The target is the iron-responsive transcriptional regulator RirA.

Target sequence: MRLTRQTNYAIRMLMYCAANDGKLSRIPEIARAYNVSELFLFKILQPLVEHGLVETVRGRNGGVRLGRASQDISLFDVVRVTEENFSMAECFENDASECPLVDSCGLNAALREALNAFFAVLMKYSIADLVKARPNVRLLLGLDEMEAPRIAR

Starting minibinder sequence: HESPREAARRLFEAAFREVMDRHGGNLSDEEFRREMGRVVRELARREIGDPAVLAEIERELDRMLQ

The two are predicted to dock like this:
């Protein structure tokens, strides 16, 4: 089992917005902070906006911000909207009858228990928890530099 | 006032909103890239009348779509 690159950067995008202290964040600045393309970030935005984790604001002074308070967004909330199919085995899918062991309760039950434990851990952590755990997060993301005086001297 | 790069980014954001309004978050990566490219070029051609300015903006949009 592996979380996708999209899920990783979705969490990072939410952390950026949370660390920006309620200010609107601009996609070019997030892309620069994480050294990724703007198109990649817009692809990630699709499920985040659809499910209300991020809001977009129009206009020259527009951008993106959290759609909920950062303490109300768990890692589970992010994973479940960014991962298309979170199945550990084919036997989880719609009574998957292609498996010759489909009638075996033991294997399926063990894998379901493991998946439930994984989700339970993800439910314990919010975006706010991740940001608070990194005291220098604003500096690491360059957010304080964007508030510095302009270079037009 | 607005540079071609700034215009391209503004049009990209507008295209994203239109794609989300029409499709929600339901497009695959390939479908999203194609639809973003289609919508953003349509928006650019509707807004920009000067062929030289449009060409500069479309070059920036092509770069962003890579």
């Amino acid at each position: 089992m592996r979380l996708t690159r999209q899920t990783n950067y979705a969490i990072r995008m939410l952390m950026y917005c949370a660390a920006n202290d309620g200010k609107l964040s601009r996609i070019p600045e997030i892309a620069r902070a994480y050294n990724v393309s703007e198109l990649f970030l817009f692809k990630i935005l699709q499920p985040l906006v659809e499910h209300g984790l991020v809001e977009t604001v129009r206009g020259r002074n527009g951008g993106v911000r959290l759609g909920r308070a950062s303490q109300d967004i768990s890692l589970f909330d992010v994973v479940r909207v960014t991962e298309e199919n979170f199945s550990m085995a084919e036997c989880f899918e719609n009574d998957a009858s292609e498996c010759p062991l489909v009638d075996s309760c033991g294997l399926n039950a063990a894998l379901r228990e493991a998946l439930n434990a994984f989700f339970a851990v993800l439910m314990k952590y919010s975006i706010a928890d991740l940001v608070k755990a990194r005291p220098n997060v604003r500096l690491l993301l360059g957010l304080d530099e964007m508030e510095a005086p302009r270079i037009a001297r | 006032h607005e540079s071609p790069r700034e215009a391209a980014r503004r049009l990209f954001e507008a295209a994203f909103r239109e794609v989300m309004d029409r499709h929600g978050g339901n497009l695959s990566d390939e479908e999203f890239r194609r639809e973003m490219g289609r919508v953003v070029r349509e928006l650019a051609r509707r807004e920009i009348g000067d062929p030289a300015v449009l060409a500069e903006i479309e070059r920036e949009l092509d770069r962003m779509l890579q």

All structures and binding effects described here were computed rather than measured, so however plausible they seem, they remain predictions.

The first mutant, F12->M in the binder's first helix, performed on a par with the starting design in silico. It exchanged an aromatic ring for a flexible hydrophobic chain, but neither version could be placed reliably on the target, so there were no contacts to compare. The starting design remained the reference, the best design so far and the one on which the next change was made.

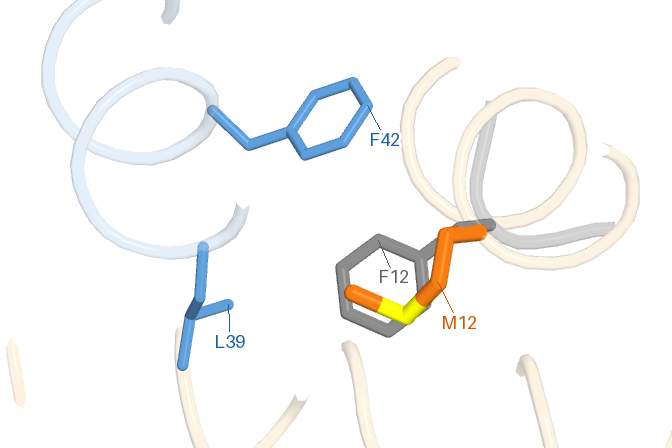
F12->M is shown with target L39 and F42, with the old side chain in gray, the new one in orange and target residues in blue. Throughout, dashed lines are the polar contacts of just the one model drawn; the text follows the consensus of the predictions, so the two can differ.

G25->Y, in the loop between the binder's first two helices, underperformed the reference in silico and was dropped. Glycine allows backbone turns that tyrosine adopts less easily, which may have mattered, but neither design had a dependable binding mode to explain the loss.

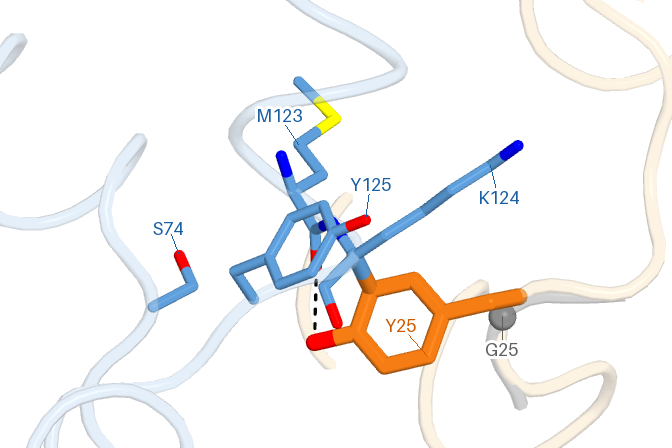
G25->Y is shown with target S74, M123, K124 and Y125, with the old binder overlaid on the new pose.

With F16->L in the first helix, the binder also underperformed in silico. Leucine kept the position hydrophobic while giving up the broad face of the ring. The docking was uncertain before and after, so no particular contact could be blamed, and F16 stayed.

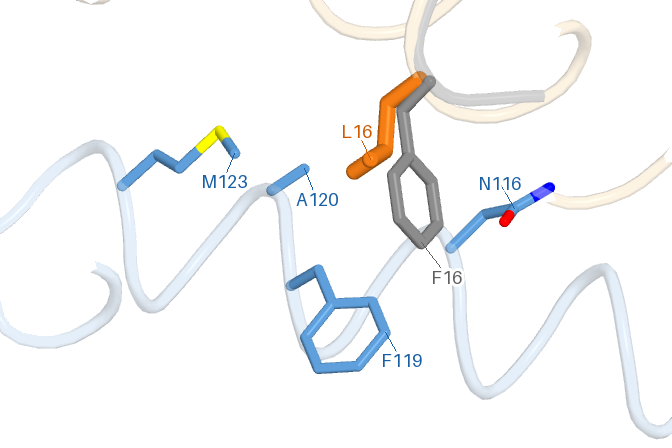
F16->L is shown with target N116, F119, A120 and M123, with the old binder superimposed on the new pose.

D29->F, in the second helix, came out about level with the reference in silico. Replacing a small acid with a large aromatic group left the binder's placement unresolved, and the change was not kept.

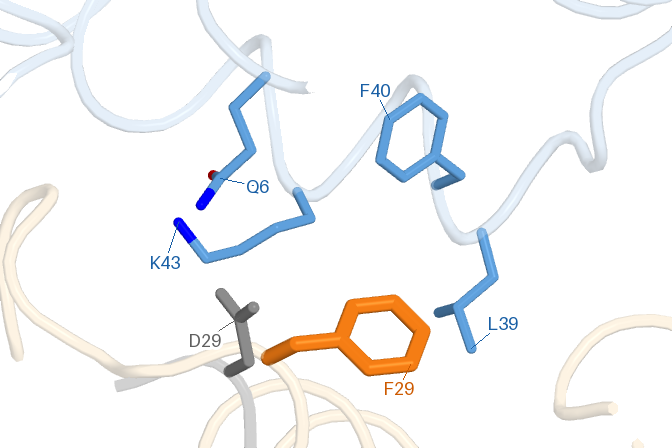
D29->F is shown with target Q6, L39, F40 and K43.

The first-helix mutant M20->F underperformed in silico. A rigid ring may have been harder to accommodate than pliable methionine, although neither model gave trustworthy contacts to support that idea. Methionine was retained.

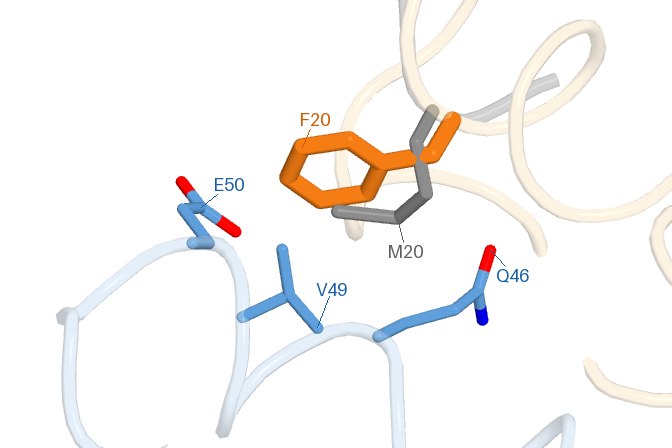
M20->F is shown with target Q46, V49 and E50.

R17->Y, also in the first helix, outperformed the reference in silico by a wide margin. The binder now took up a well-defined predicted position, with Y17 lying against target T56, on a strand, and target R58, in the adjoining loop. The old arginine might have been repelled by R58, whereas a neutral aromatic ring can rest against both threonine and the long arginine side chain. This mutant became the reference.

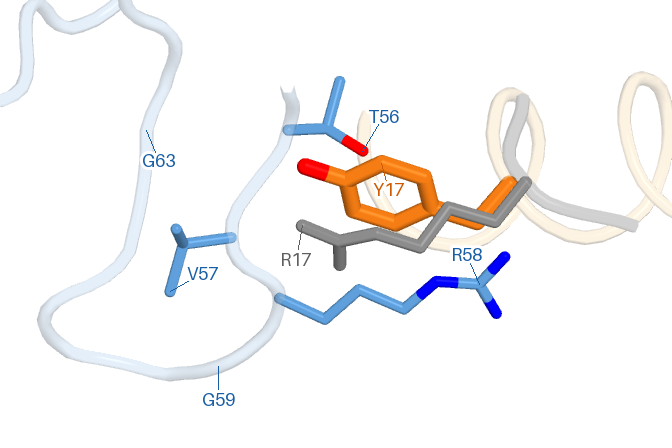
R17->Y is shown with target T56, V57, R58, G59 and G63.

On that background, D29->I heavily underperformed in silico. Binder D29 had rested against target K43 and formed a salt bridge with it, and with isoleucine there was no longer a reliable docking. Loss of the charge pair was a likely cause, and a beta-branched side chain may also have suited the helix poorly.

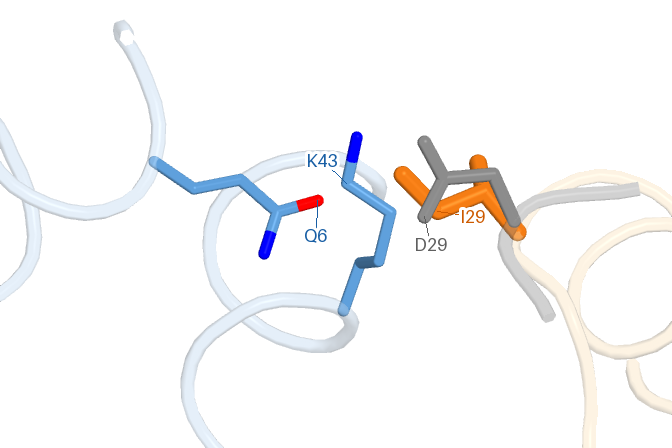
D29->I is shown with target Q6 and K43, with the mutant overlaid on the earlier design's pose.

The second-helix change F32->E likewise underperformed the reference by a large margin in silico. The phenylalanine had nestled among L39, F42, K43 and Q46 on a target helix, and glutamate reached only Q46. The binder shifted, bringing its E13 onto target P28 and its Y17 onto target I27, with a hydrogen bond to that residue's backbone. Meanwhile, binder D29 lost target K43 and binder R33 lost target L39. The new contacts apparently could not make up for putting a charge where a hydrophobic anchor had been.

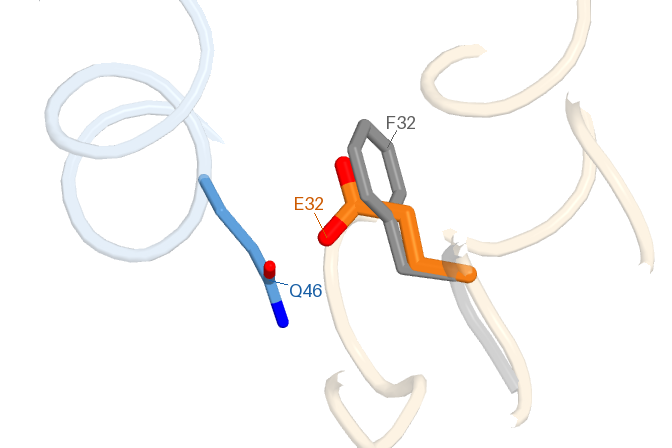
F32->E is shown with target Q46, with the old binder overlaid on the new pose.

R9->F, in the first helix, underperformed severely in silico. Binder R9 had touched target P28 and paired with target E38, while also lying near the like charge of target R32. Phenylalanine removed that possible repulsion, yet the mutant had no credible placement, suggesting that the salt bridge was worth more than the nearby positive charge cost.

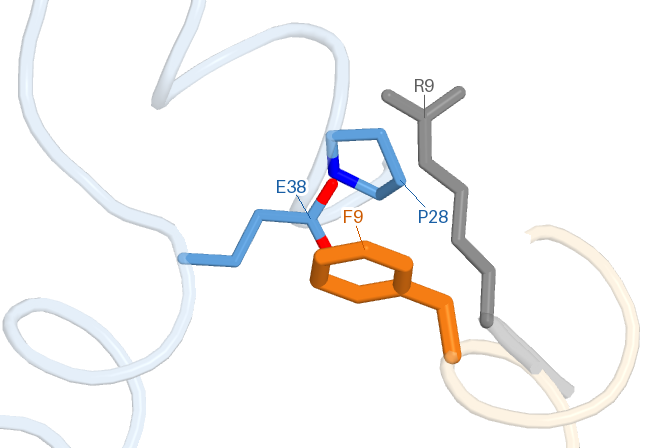
R9->F is shown with target P28 and E38.

Reversing a charge in the second helix, R33->E outperformed the reference in silico. Arginine had contacted only target L39, while glutamate kept that contact, lay against target K43 and formed a salt bridge with it. Binder D29 gave up its own salt bridge to K43 and gained a hydrogen bond to target Q6, and binder E13 lost touch with target F42. An acid probably suited the neighborhood of the lysine better than another positive charge did. The reference now carried R17->Y/R33->E.

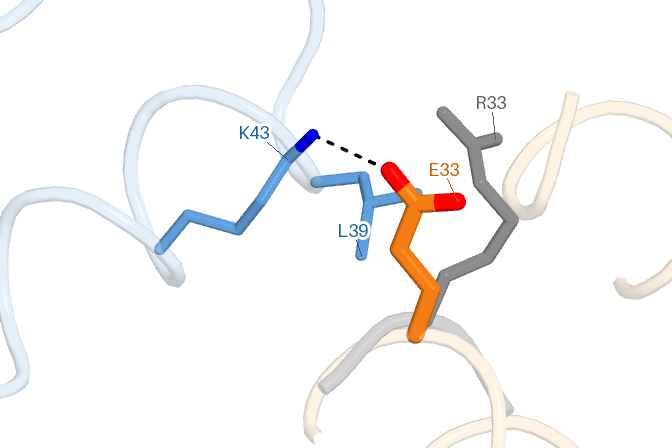
R33->E is shown with target L39 and K43.

F16->L, repeated on this new reference, greatly underperformed in silico. Here binder F16 had been seated against target F42 and L45, and the leucine mutant could not be docked with any certainty. The smaller, branched side chain presumably failed to cover this hydrophobic patch as the ring had.

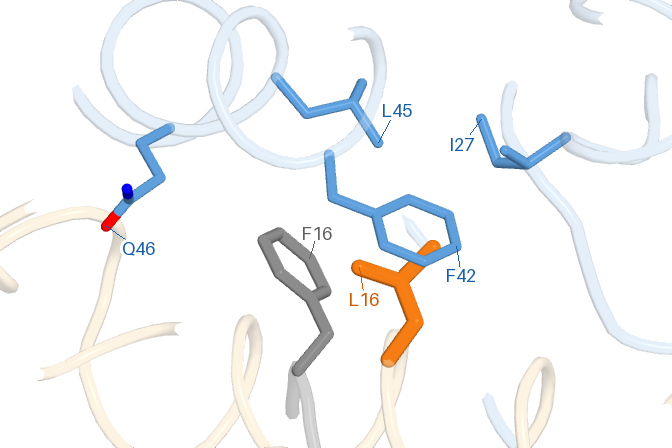
F16->L is shown with target I27, F42, L45 and Q46.

The D29->A mutant underperformed in silico. Alanine still touched target K43 but could not hydrogen-bond to target Q6. Elsewhere, binder F16 and the backbone of binder L27 picked up target Q46, and binder M36 met target L39, while binder R9 and F32 lost their packing against target P28 and L39, respectively. The missing polar group may explain the decline, though the rearrangement could have contributed.

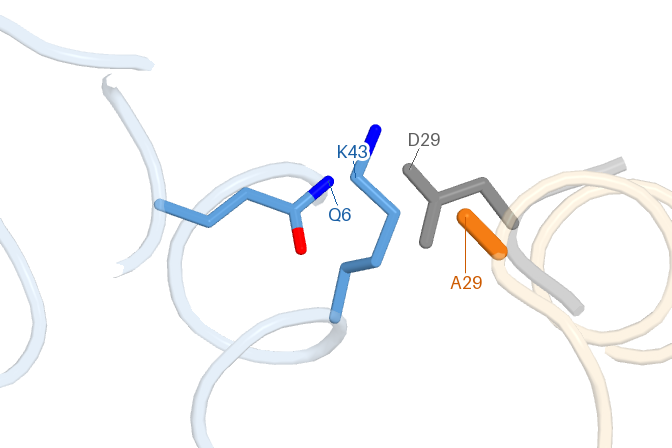
D29->A is shown with target Q6 and K43.

At the same position, D29->K underperformed sharply in silico. Where aspartate had engaged target Q6 and K43, lysine left the binder without a settled position. Repulsion from K43 was a reasonable explanation, in keeping with the advantage of glutamate over arginine at binder position 33.

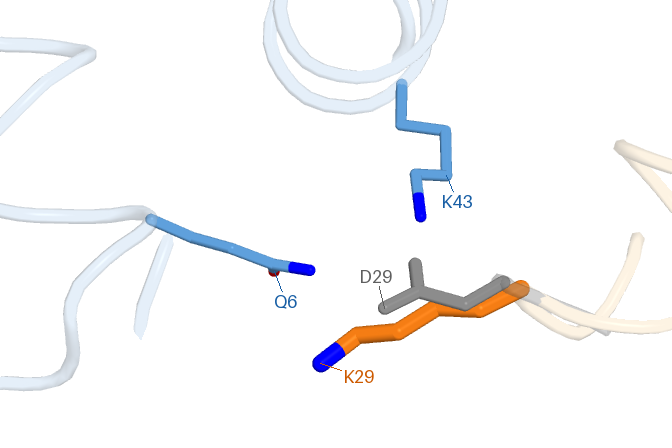
D29->K is shown with target Q6 and K43.

F32->Q fell far behind the reference in silico. With the ring that had spanned target L39, F42, K43 and Q46 gone, no convincing complex emerged. Since neutral glutamine fared badly just as glutamate had, the shared problem was probably the loss of a large hydrophobic surface, more than charge alone.

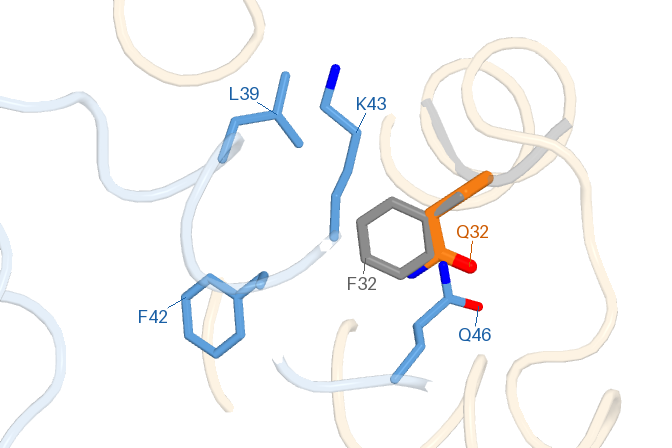
F32->Q is shown with target L39, F42, K43 and Q46, with the mutant superimposed on the earlier design's pose.

With Y17->D, the design underperformed in silico. Aspartate stayed against target R58 and added a salt bridge to it, but lost the tyrosine's contact with target T56. Binder F16 gained contacts with target Q46 and V49, and binder M20 with target E50, while binder D29 lost its hydrogen bond to target Q6. A complementary charge thus seemed less useful here than a ring broad enough to cover both T56 and R58.

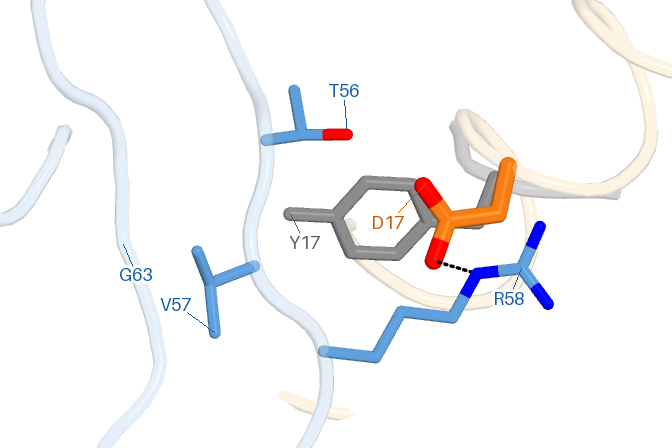
Y17->D is shown with target T56, V57, R58 and G63.

E33->F underperformed the reference in silico, and the gap was large. Glutamate had lain against target L39 and K43 and paired with the lysine's charge, whereas the mutant's binding mode was indeterminate. Although a ring might seem a good partner for leucine, it could not replace the salt bridge and may have been too bulky.

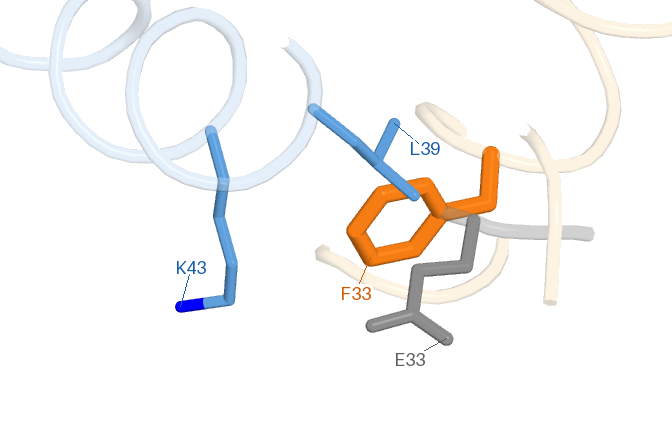
E33->F is shown with target L39 and K43.

The loop mutant G25->H underperformed in silico. The glycine backbone had hydrogen-bonded to target E50, and histidine instead leaned on target Q46 and E50. Binder M36 gained a contact with target L39, while binder E33 lost its packing against target K43. As with tyrosine earlier, a large side chain may have disturbed a loop shape that glycine adopted easily.

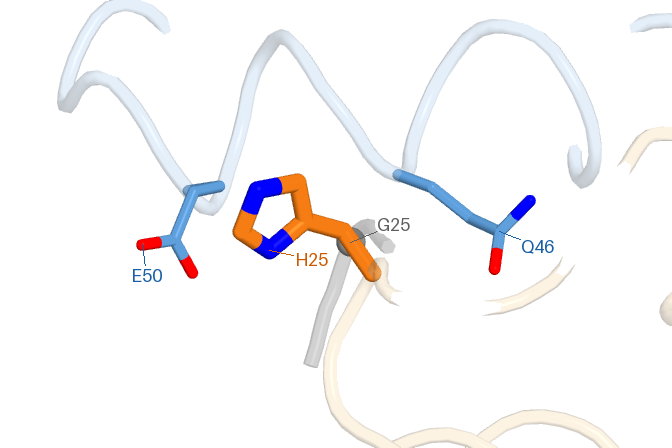
G25->H is shown with target Q46 and E50.

F16->M strongly underperformed in silico. Methionine touched the same target residues as phenylalanine, F42 and L45, so the contacts did not explain the drop. Taken with the leucine mutants, the result suggested that the flat, rigid ring mattered beyond its hydrophobicity.

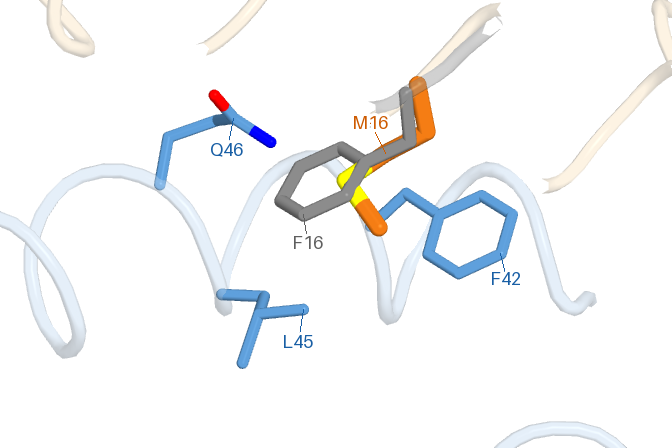
F16->M is shown with target F42, L45 and Q46.

The best design of the series carried R17->Y/R33->E. It far outperformed the starting design in silico, and its interface was predicted with confidence.

Final sequence: HESPREAARRLFEAAFYEVMDRHGGNLSDEEFEREMGRVVRELARREIGDPAVLAEIERELDRMLQ

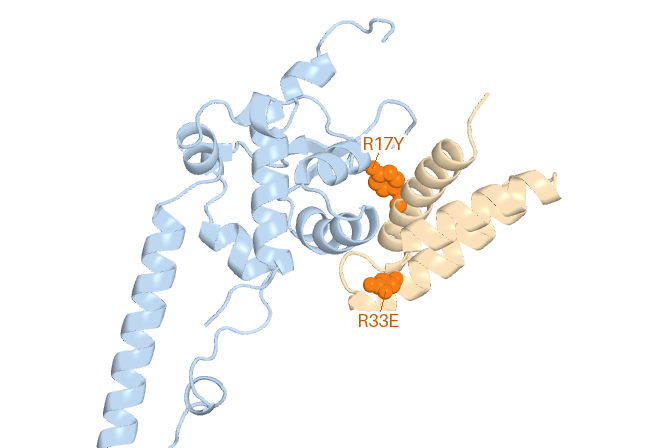
The whole final complex is shown with the target in pale blue, the binder in pale orange and the side chains of R17->Y/R33->E as orange spheres.

For this target, the predictions favored an aromatic core, with binder F16 against target F42 and L45, and binder F32 among target L39, F42, K43 and Q46. Beside it, they favored tyrosine at binder position 17 to span target T56 and R58. In the final model, binder F12 also lay against target L39 and F42, and binder M20 against target Q46 and V49, but both were varied only while the docking was uncertain, so their requirements were less clear.

Around that core, the predictions favored complementary polar groups: binder R9 facing target E38, binder E33 facing target K43, and binder D29 between target Q6 and K43. Binder D21 paired with target R58 but was never varied. Glycine was preferred at binder position 25, where the backbone hydrogen-bonded to target E50. The binder changes to avoid, by these predictions, were removing the rings at 16, 17 or 32, putting positive or bulky hydrophobic side chains at 29 or 33, giving up the charge at 9, and placing a large side chain at 25.